# Mutating a minibinder against an OmpR/PhoB-type domain

The starting design is a 67-residue minibinder with four strands and a helix, and modelling finds no reliable way to seat it on its target, an OmpR/PhoB-type domain-containing protein from Steroidobacteraceae. Every structure here, and every verdict on whether binding rises, falls or holds, is computed rather than measured.

Target sequence: MTTTAFGPFRFELDQRRLFRGDTPVRLGSRAREVLGALVEQAGQVVRKRDLMAHVWPDMIVEEGTLRVHISSLRKVLGESGAGDQYIENVTGRGYRFSARVTFADS

Starting binder: QVYERIEGDYLVAMRLEEIDGEPYYHVAVYRKNGDEFDPDDVFVFLFKATDDTDIDSIIAAAISAAE

Here is the predicted structure of the unmutated complex.
Amino acid sequence: MTTTAFGPFRFELDQRRLFRGDTPVRLGSRAREVLGALVEQAGQVVRKRDLMAHVWPDMIVEEGTLRVHISSLRKVLGESGAGDQYIENVTGRGYRFSARVTFADS
Amino acid sequence: QVYERIEGDYLVAMRLEEIDGEPYYHVAVYRKNGDEFDPDDVFVFLFKATDDTDIDSIIAAAISAAE
Repeated sequence: MTTTAFGPFRFELDQRRLFRGDTPVRLGSRAREVLGALVEQAGQVVRKRDLMAHVWPDMIVEEGTLRVHISSLRKVLGESGAGDQYIENVTGRGYRFSARVTFADS
Repeated sequence: QVYERIEGDYLVAMRLEEIDGEPYYHVAVYRKNGDEFDPDDVFVFLFKATDDTDIDSIIAAAISAAE
């Protein structure tokens, strides 16, 4: 099991579970998949099309749906001010997880 | 034409649309914010309409996809 850490958070890659310290953070199943896809490719731009195809396979989803999930994730991660930006919108390209991610095996 | 249903913390609004000659259900799922549904917190999905399409199944699938 691989656990990642960024800011005050710990995220289990395989189980898609997010913790703030030791406290579970409630996320819906699709929000967890969005976060997982971005964290797995931290530092790299993930195209909106690829992210949507990963999270909603075999469905037709409007980009606005992805944007709502990104907004929700930003709120959960506490993106409010200087110095802490986890999910970056790379205009015209997609999204990037820009926070420093450390990896730990269990 | 527009079909609405409340399921727990979700309001589902559905209508039939035609895209390139093919029928689709346009499904908007709104999530509750306090006592009201937030119009800016909406998830939109398209489901191809077939003779076997079941409204209850579409609503359940759309809610699951909005989680």

Each trial mutates the working design, meaning the best binder so far.

## S64D

Ser64 lies in the binder's helix, with no contacts that can be trusted yet. Would you keep the S64D variant or drop it?

Keep it; predicted binding improves. The binder now has a credible position, with Asp64 forming a salt bridge to the target's Arg30. That pairing of opposite charges probably helps settle an otherwise loose complex.

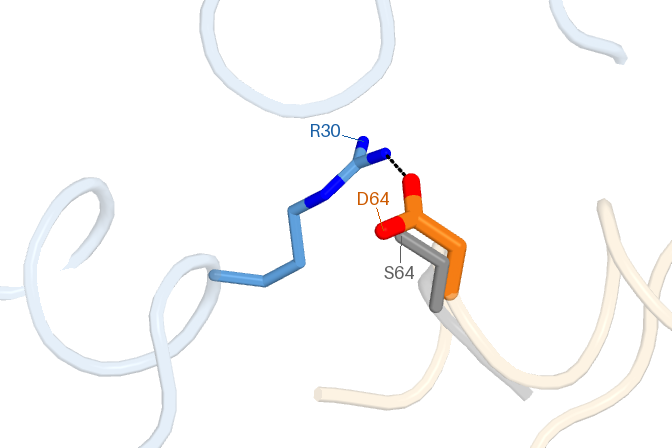
S64D beside the target's Arg30, with the old side chain in gray, the new one in orange and the target in blue. Throughout, dashed lines are the polar contacts of just the one model drawn; a bond that most other predictions lack is treated as absent in the text.

## V44L + L46M

In the binder's fourth strand, Val44 and Leu46 pair backbone to backbone with the target's Glu62 and Ile60, respectively, and rest against them. Val44's backbone also hydrogen-bonds to the target's Thr65. Where does V44L + L46M land relative to the working design?

Far below it in the prediction, so it is discarded. No dependable complex remains. One or both side chains may disturb the strand pairing.

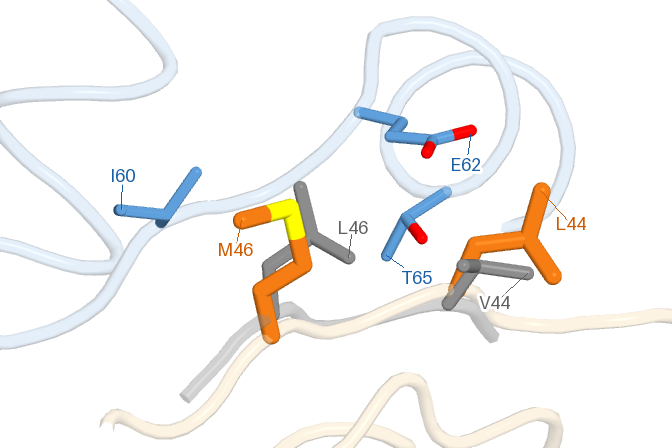
V44L + L46M with the target's Ile60, Glu62 and Thr65.

## F43M + E67Q

The binder's fourth-strand Phe43 lies against the target's Thr65, Val68 and His69. Its terminal Glu67 grazes target residues Gly28 through Ala31, plus His69. Would F43M + E67Q make binding worse or better?

Better, by the prediction, and both carry forward. Met43 keeps the Thr65 and Val68 contacts, Gln67 makes a backbone hydrogen bond with the target's Ser29, and the binder's Arg31 gains a hydrogen bond to the target's Ser72. Flexible methionine may fit the target helix more easily, though either mutation could be responsible.

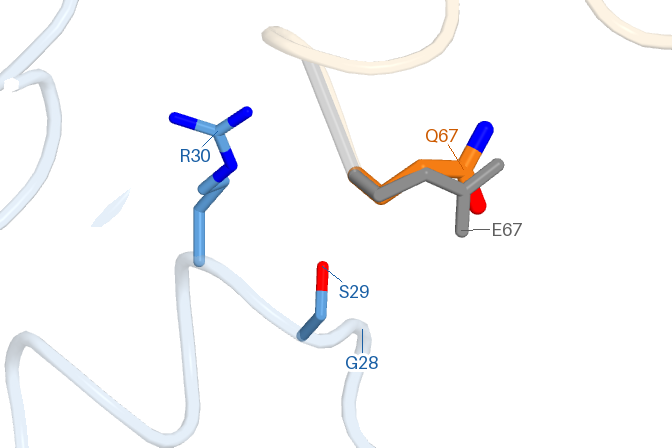
E67Q with the target's Gly28, Ser29 and Arg30.

## D41N

Asp41, in a binder loop, only brushes the target's Val68. If you tried D41N, what would you anticipate?

Essentially no change in predicted binding, so Asp41 stays. Neutral Asn41 sits more snugly against Val68, but that contact seems to add little.

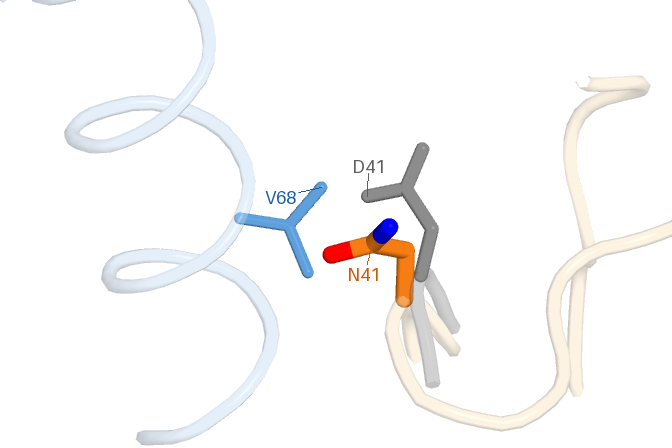
D41N with the target's Val68.

## D40H + F45L

The binder's loop residue Asp40 skims the target's Arg67, while its fourth-strand Phe45 nestles among the target's Trp56, Met59, Val61 and Thr65. Is D40H + F45L one to keep or drop?

Drop it; modelled binding suffers. His40 has no lasting contact, Leu45 retains only Val61, and the binder's Phe47 loses the target's Met59. Leucine is probably too small for this hydrophobic patch, although D40H may contribute.

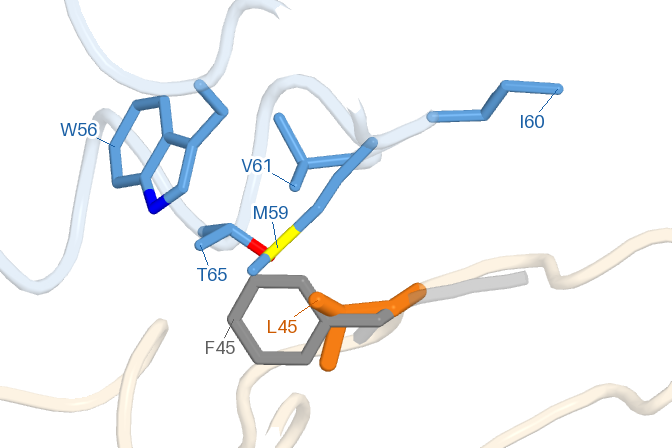
F45L with the target's Trp56, Met59, Ile60, Val61 and Thr65.

## R31F + M43Q + A65V

The binder's third-strand Arg31 hydrogen-bonds to the target's Ser72, and Met43 covers the target's Thr65 and Val68. In the binder's helix, Ala65 touches the target's Met59 and bonds through its backbone to the target's Trp56. Where does R31F + M43Q + A65V rank against the working design?

Far below it, as computed, and none is kept. The binder loses its defined placement. Polar glutamine may suit Val68 poorly, but the three effects cannot be separated.

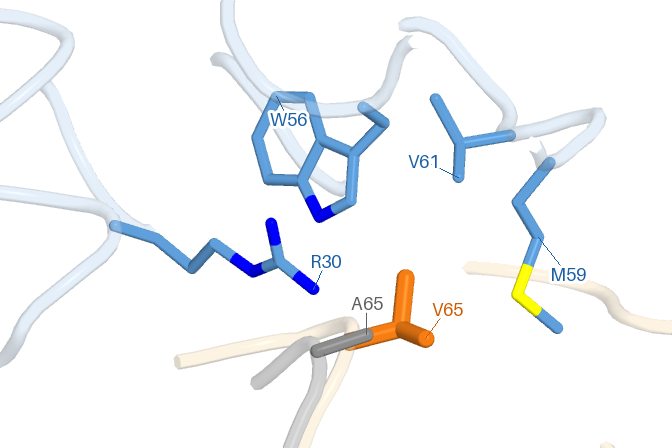
A65V with the target's Arg30, Trp56, Met59 and Val61.

## D41I + F45M + D64E

The binder's Asp41 grazes the target's Val68, Phe45 fills the hydrophobic patch, and Asp64 pairs with the target's Arg30. Hypothetically, would D41I + F45M + D64E bind worse or better?

Much worse, the model predicts, so the working design stands. No convincing complex emerges. Losing the aromatic ring is a plausible cause, though the other mutations may matter too.

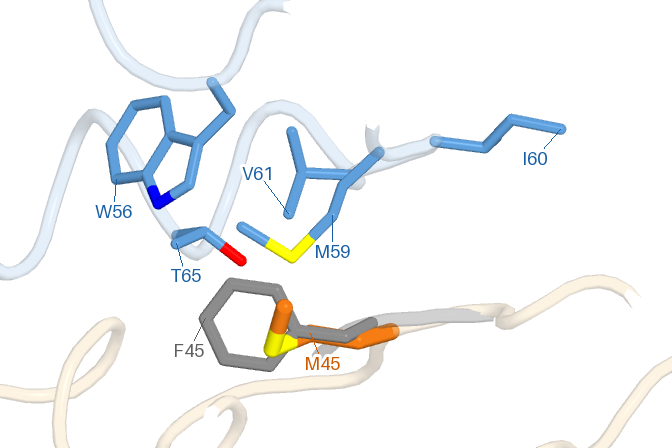
F45M with the target's Trp56, Met59, Ile60, Val61 and Thr65.

## D40R + M43L + A65F

The binder's Asp40 just reaches the target's Arg67, Met43 meets the target's Thr65 and Val68, and Ala65 adjoins the target's Trp56 and Met59. What would you expect from D40R + M43L + A65F?

A steep predicted decline, and the set is rejected. The binder no longer docks reliably. Repulsion between arginines, a poorer fit for leucine or crowding by phenylalanine could each contribute.

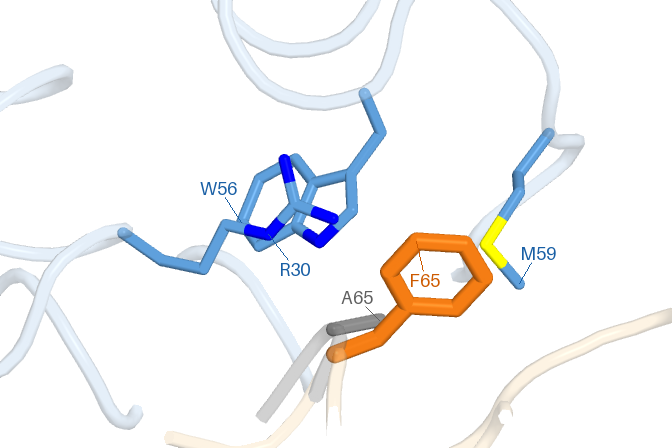
A65F with the target's Arg30, Trp56 and Met59.

## L46Y + D54T + A61K

The binder's Leu46 pairs with and leans on the target's Ile60. Its loop residue Asp54 and helical Ala61 have no stable target contacts. Would you keep L46Y + D54T + A61K or drop it?

Keep it; computed binding improves. Tyr46 preserves the Ile60 contacts and adds packing and a hydrogen bond with the target's Glu62. Thr54 and Lys61 stay off the interface, so tyrosine, with its broad ring and hydroxyl, is the likeliest contributor, though it is not tested alone.

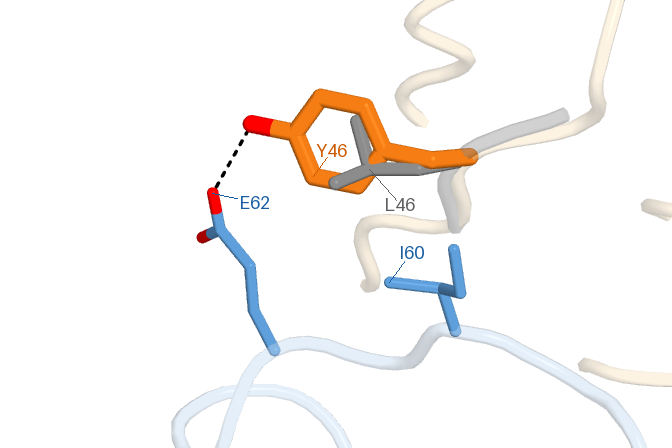
L46Y with the target's Ile60 and Glu62.

## E4R + N33E + P39F

Glu4, in the binder's first strand, and Asn33 and Pro39, in its loops, make no consistent target contact. Where does E4R + N33E + P39F land relative to the working design?

Above it in the prediction, and all three are adopted. Glu33 just reaches the target's Lys75, while Arg4 and Phe39 remain unengaged. Charge attraction may help, but the contacts explain little.

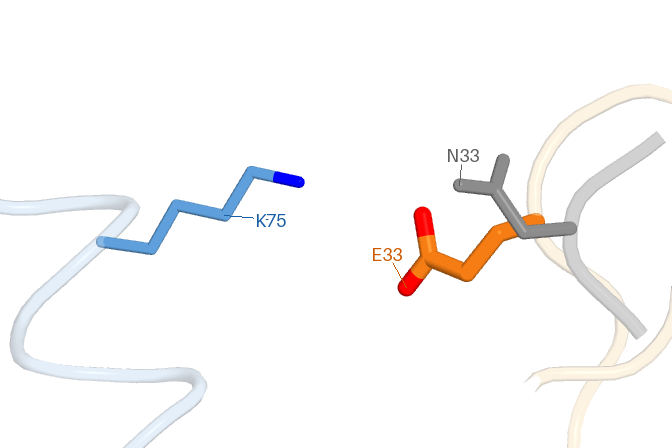
N33E with the target's Lys75.

## I19L + H26K + V42P

The binder's second-strand Ile19 has no lasting contact, its third-strand His26 brushes the target's Glu62, and its loop residue Val42 skims the target's Gly64, Thr65 and Val68. Would I19L + H26K + V42P make binding worse or better?

Better, as modelled, making this the working design. Leu19 grazes the target's Ile60, and the binder's Tyr24 now settles against that residue too. Lys26 still only brushes Glu62, Pro42 skims Gly64 and Val68, and the binder's Asp41 loosens against Val68. Fuller coverage of Ile60 may account for the gain.

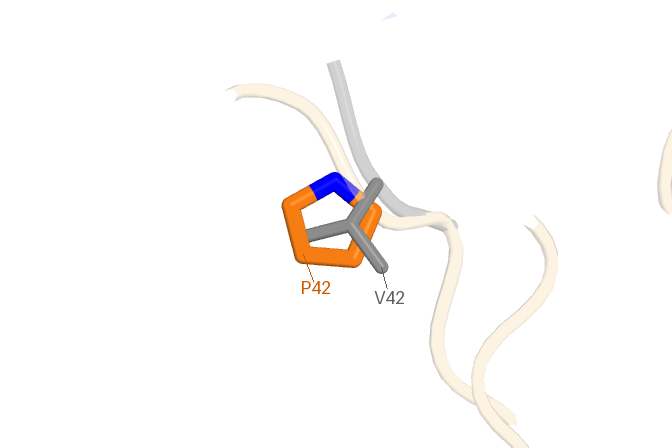
V42P, with no target residue near enough to draw.

## P42A + V44S + F45Y

The binder's Pro42 lightly touches the target's Gly64 and Val68, Val44 bonds to the target's Glu62 and Thr65, and Phe45 occupies the hydrophobic patch. If you tried P42A + V44S + F45Y, what would you anticipate?

A large decline in predicted binding, so it is set aside. The contacts do not explain this: the old ones persist, the binder's Lys26 gains a salt bridge to Glu62, and its Asp41 closes on Val68. Serine may support the strand poorly, or tyrosine's hydroxyl may be costly to bury.

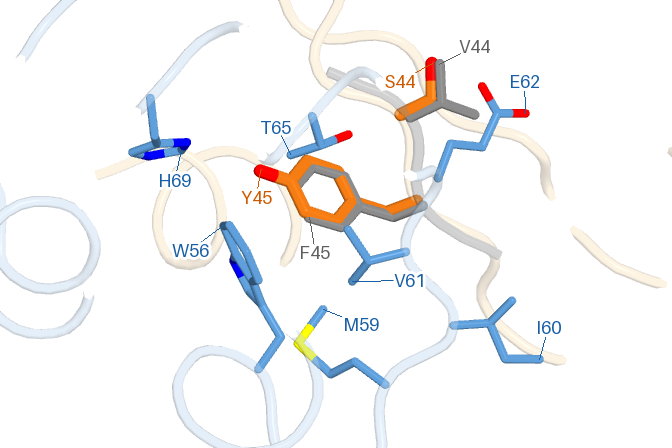
F45Y + V44S with target residues including Trp56, Met59, Val61, Glu62 and Thr65.

## D41N + D56A + I59V

The binder's Asp41 brushes the target's Val68, while its helical Asp56 and Ile59 lie off the interface. Should D41N + D56A + I59V be kept or dropped?

Kept; binding is predicted to improve. Contacts at these positions are unchanged, but the binder's Gln67 gains a backbone hydrogen bond with the target's Arg30. Since D41N alone was neutral earlier, a subtle adjustment of the helix is one possible reason.

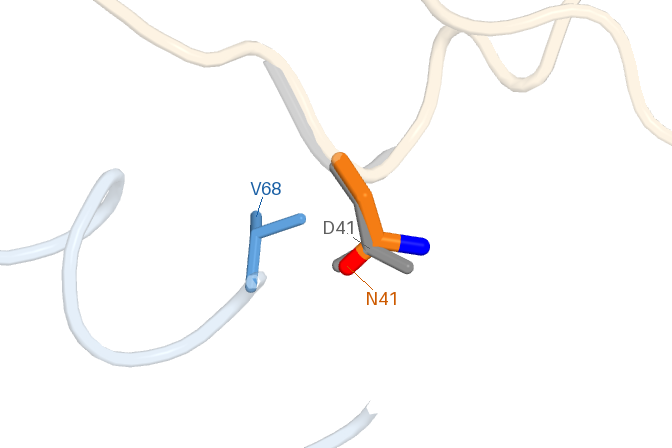
D41N beside the target's Val68.

## V27S

Val27, in the binder's third strand, has no regular target partner. Where does V27S stand against the working design?

On par in the prediction, so Val27 stays. Ser27 also misses the target, and a new salt bridge from the binder's Lys26 to the target's Glu62 brings no evident benefit.

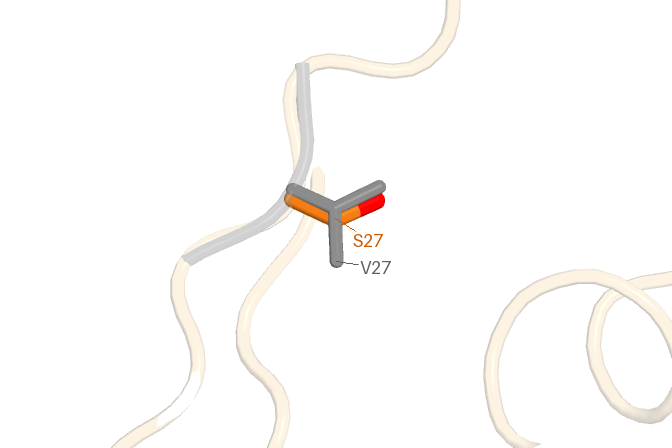
V27S, with no target residue close enough to show.

## R31A

The binder's Arg31 now only grazes the target's Val68, His69 and Ser72. Would R31A make binding worse or better?

Neither, by computation, and Arg31 is retained. Ala31 loses those contacts, while the binder's Glu33 gains a salt bridge to the target's Lys75 and its Ala65 backbone bonds to the target's Arg30. The arginine appears dispensable at this stage.

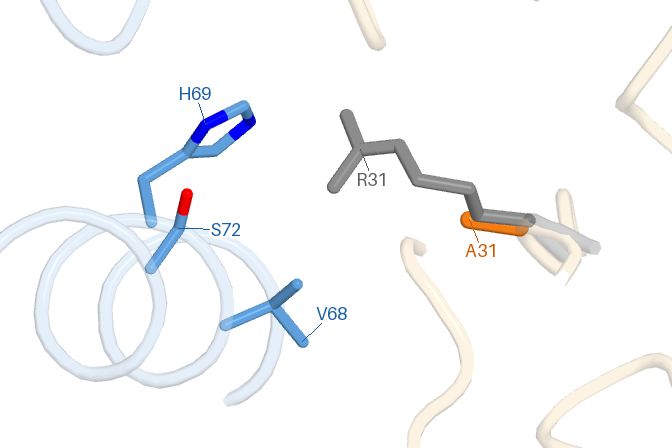
R31A with the target's Val68, His69 and Ser72.

## V44A

The binder's Val44 rests on the target's Glu62 and bonds through its backbone to both Glu62 and Thr65. What would you expect from V44A?

A decline in modelled binding, so valine stays. Ala44 makes the same contacts, leaving the loss unexplained by them. Valine's beta-branched side chain favors a strand shape and may steady the pairing, which would also fit the poor showing of the leucine and serine combinations.

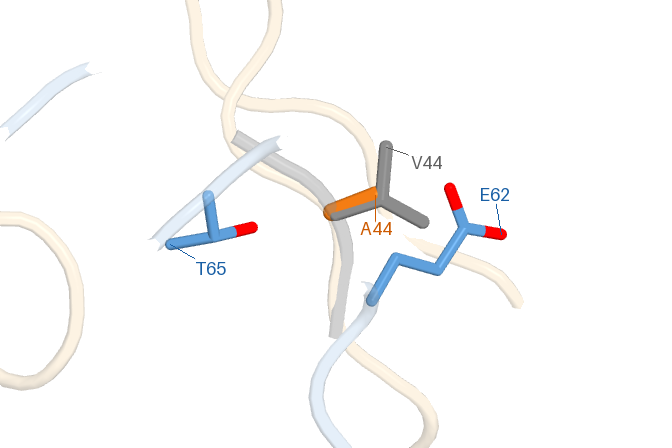
V44A with the target's Glu62 and Thr65.

## Q1S + A13V + A56E

The binder's terminal Gln1, second-strand Ala13 and helical Ala56 all lack lasting target contacts. Would you keep Q1S + A13V + A56E or drop it?

Either way; predicted binding doesn't shift, and the working design is unchanged. The replacements also stay off the interface, which probably explains the result.

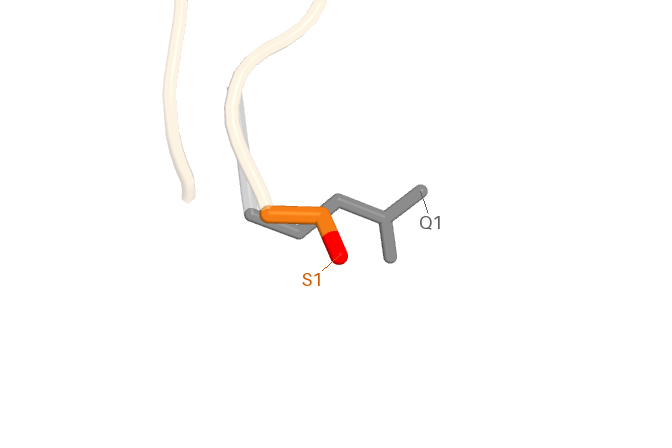
Q1S, with no target residue within drawing range.

## N41S + D64N + A65V

The binder's Asn41 skims the target's Val68, Asp64 holds the target's Arg30 by a salt bridge and a backbone hydrogen bond, and Ala65 meets the target's Trp56 and Met59. Where does N41S + D64N + A65V land relative to the working design?

About level in the prediction, and it is not adopted. Ser41 still skims Val68. Asn64 only grazes Arg30, but Val65 keeps alanine's contacts and adds packing and a backbone hydrogen bond with Arg30, perhaps offsetting the loss. Valine is therefore tolerated here, despite its part in an earlier poor combination.

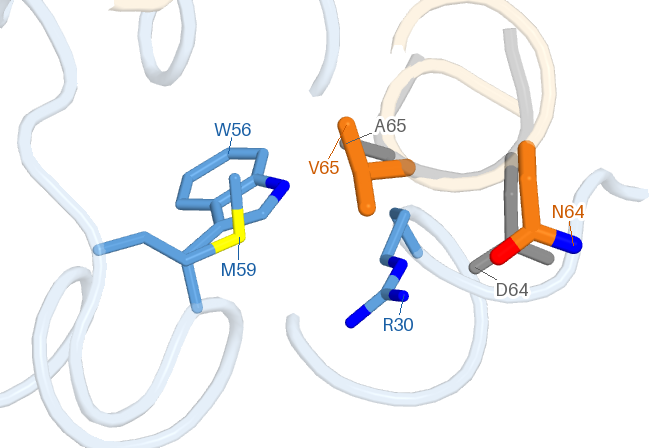
A65V + D64N with the target's Arg30, Trp56 and Met59.

## What this target wants from a binder

The best design overall is the one reached with D41N + D56A + I59V. It also carries S64D, F43M + E67Q, L46Y + D54T + A61K, E4R + N33E + P39F and I19L + H26K + V42P. Its predicted binding is far better than the starting design's, and its interface is modelled with confidence.

Final binder: QVYRRIEGDYLVAMRLEELDGEPYYKVAVYRKEGDEFDFDNPMVFYFKATDDTTIASIVAKAIDAAQ

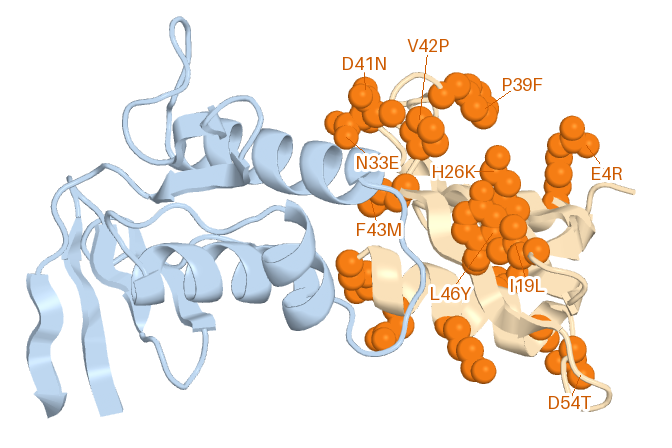
The whole final complex, with the target in pale blue, the binder in pale orange and side chains that differ from the start as orange spheres.

The predictions favor a binder strand that pairs with the target's loop from Ile60 to Glu62. Along that strand, they favor flexible Met43 against the target's Thr65 and Val68, beta-branched Val44, and aromatic Phe45 among the target's Trp56, Met59, Val61 and Thr65. Tyr46 offers both a ring and a hydrogen bond to the target's Glu62, while the binder's Tyr24 and Phe47 cover the target's Ile60 and Met59, respectively.

The binder's helix end provides another anchor. Acidic Asp64 pairs with the target's Arg30, although asparagine is tolerated in a variant that also carries Val65. The backbones of the binder's Ala65, Ala66 and Gln67 bond to the target's Trp56, its His69, and its Ser29 and Arg30, in that order.

The predictions argue against shrinking Val44 to alanine. With less certainty, because the mutations came in groups, they also disfavor leucine or serine at binder position 44, leucine, methionine or tyrosine at 45, glutamine or leucine at 43, and bulky phenylalanine at 65. Extra contacts at the rim often leave predicted binding unchanged, so the fit of the central strand comes first.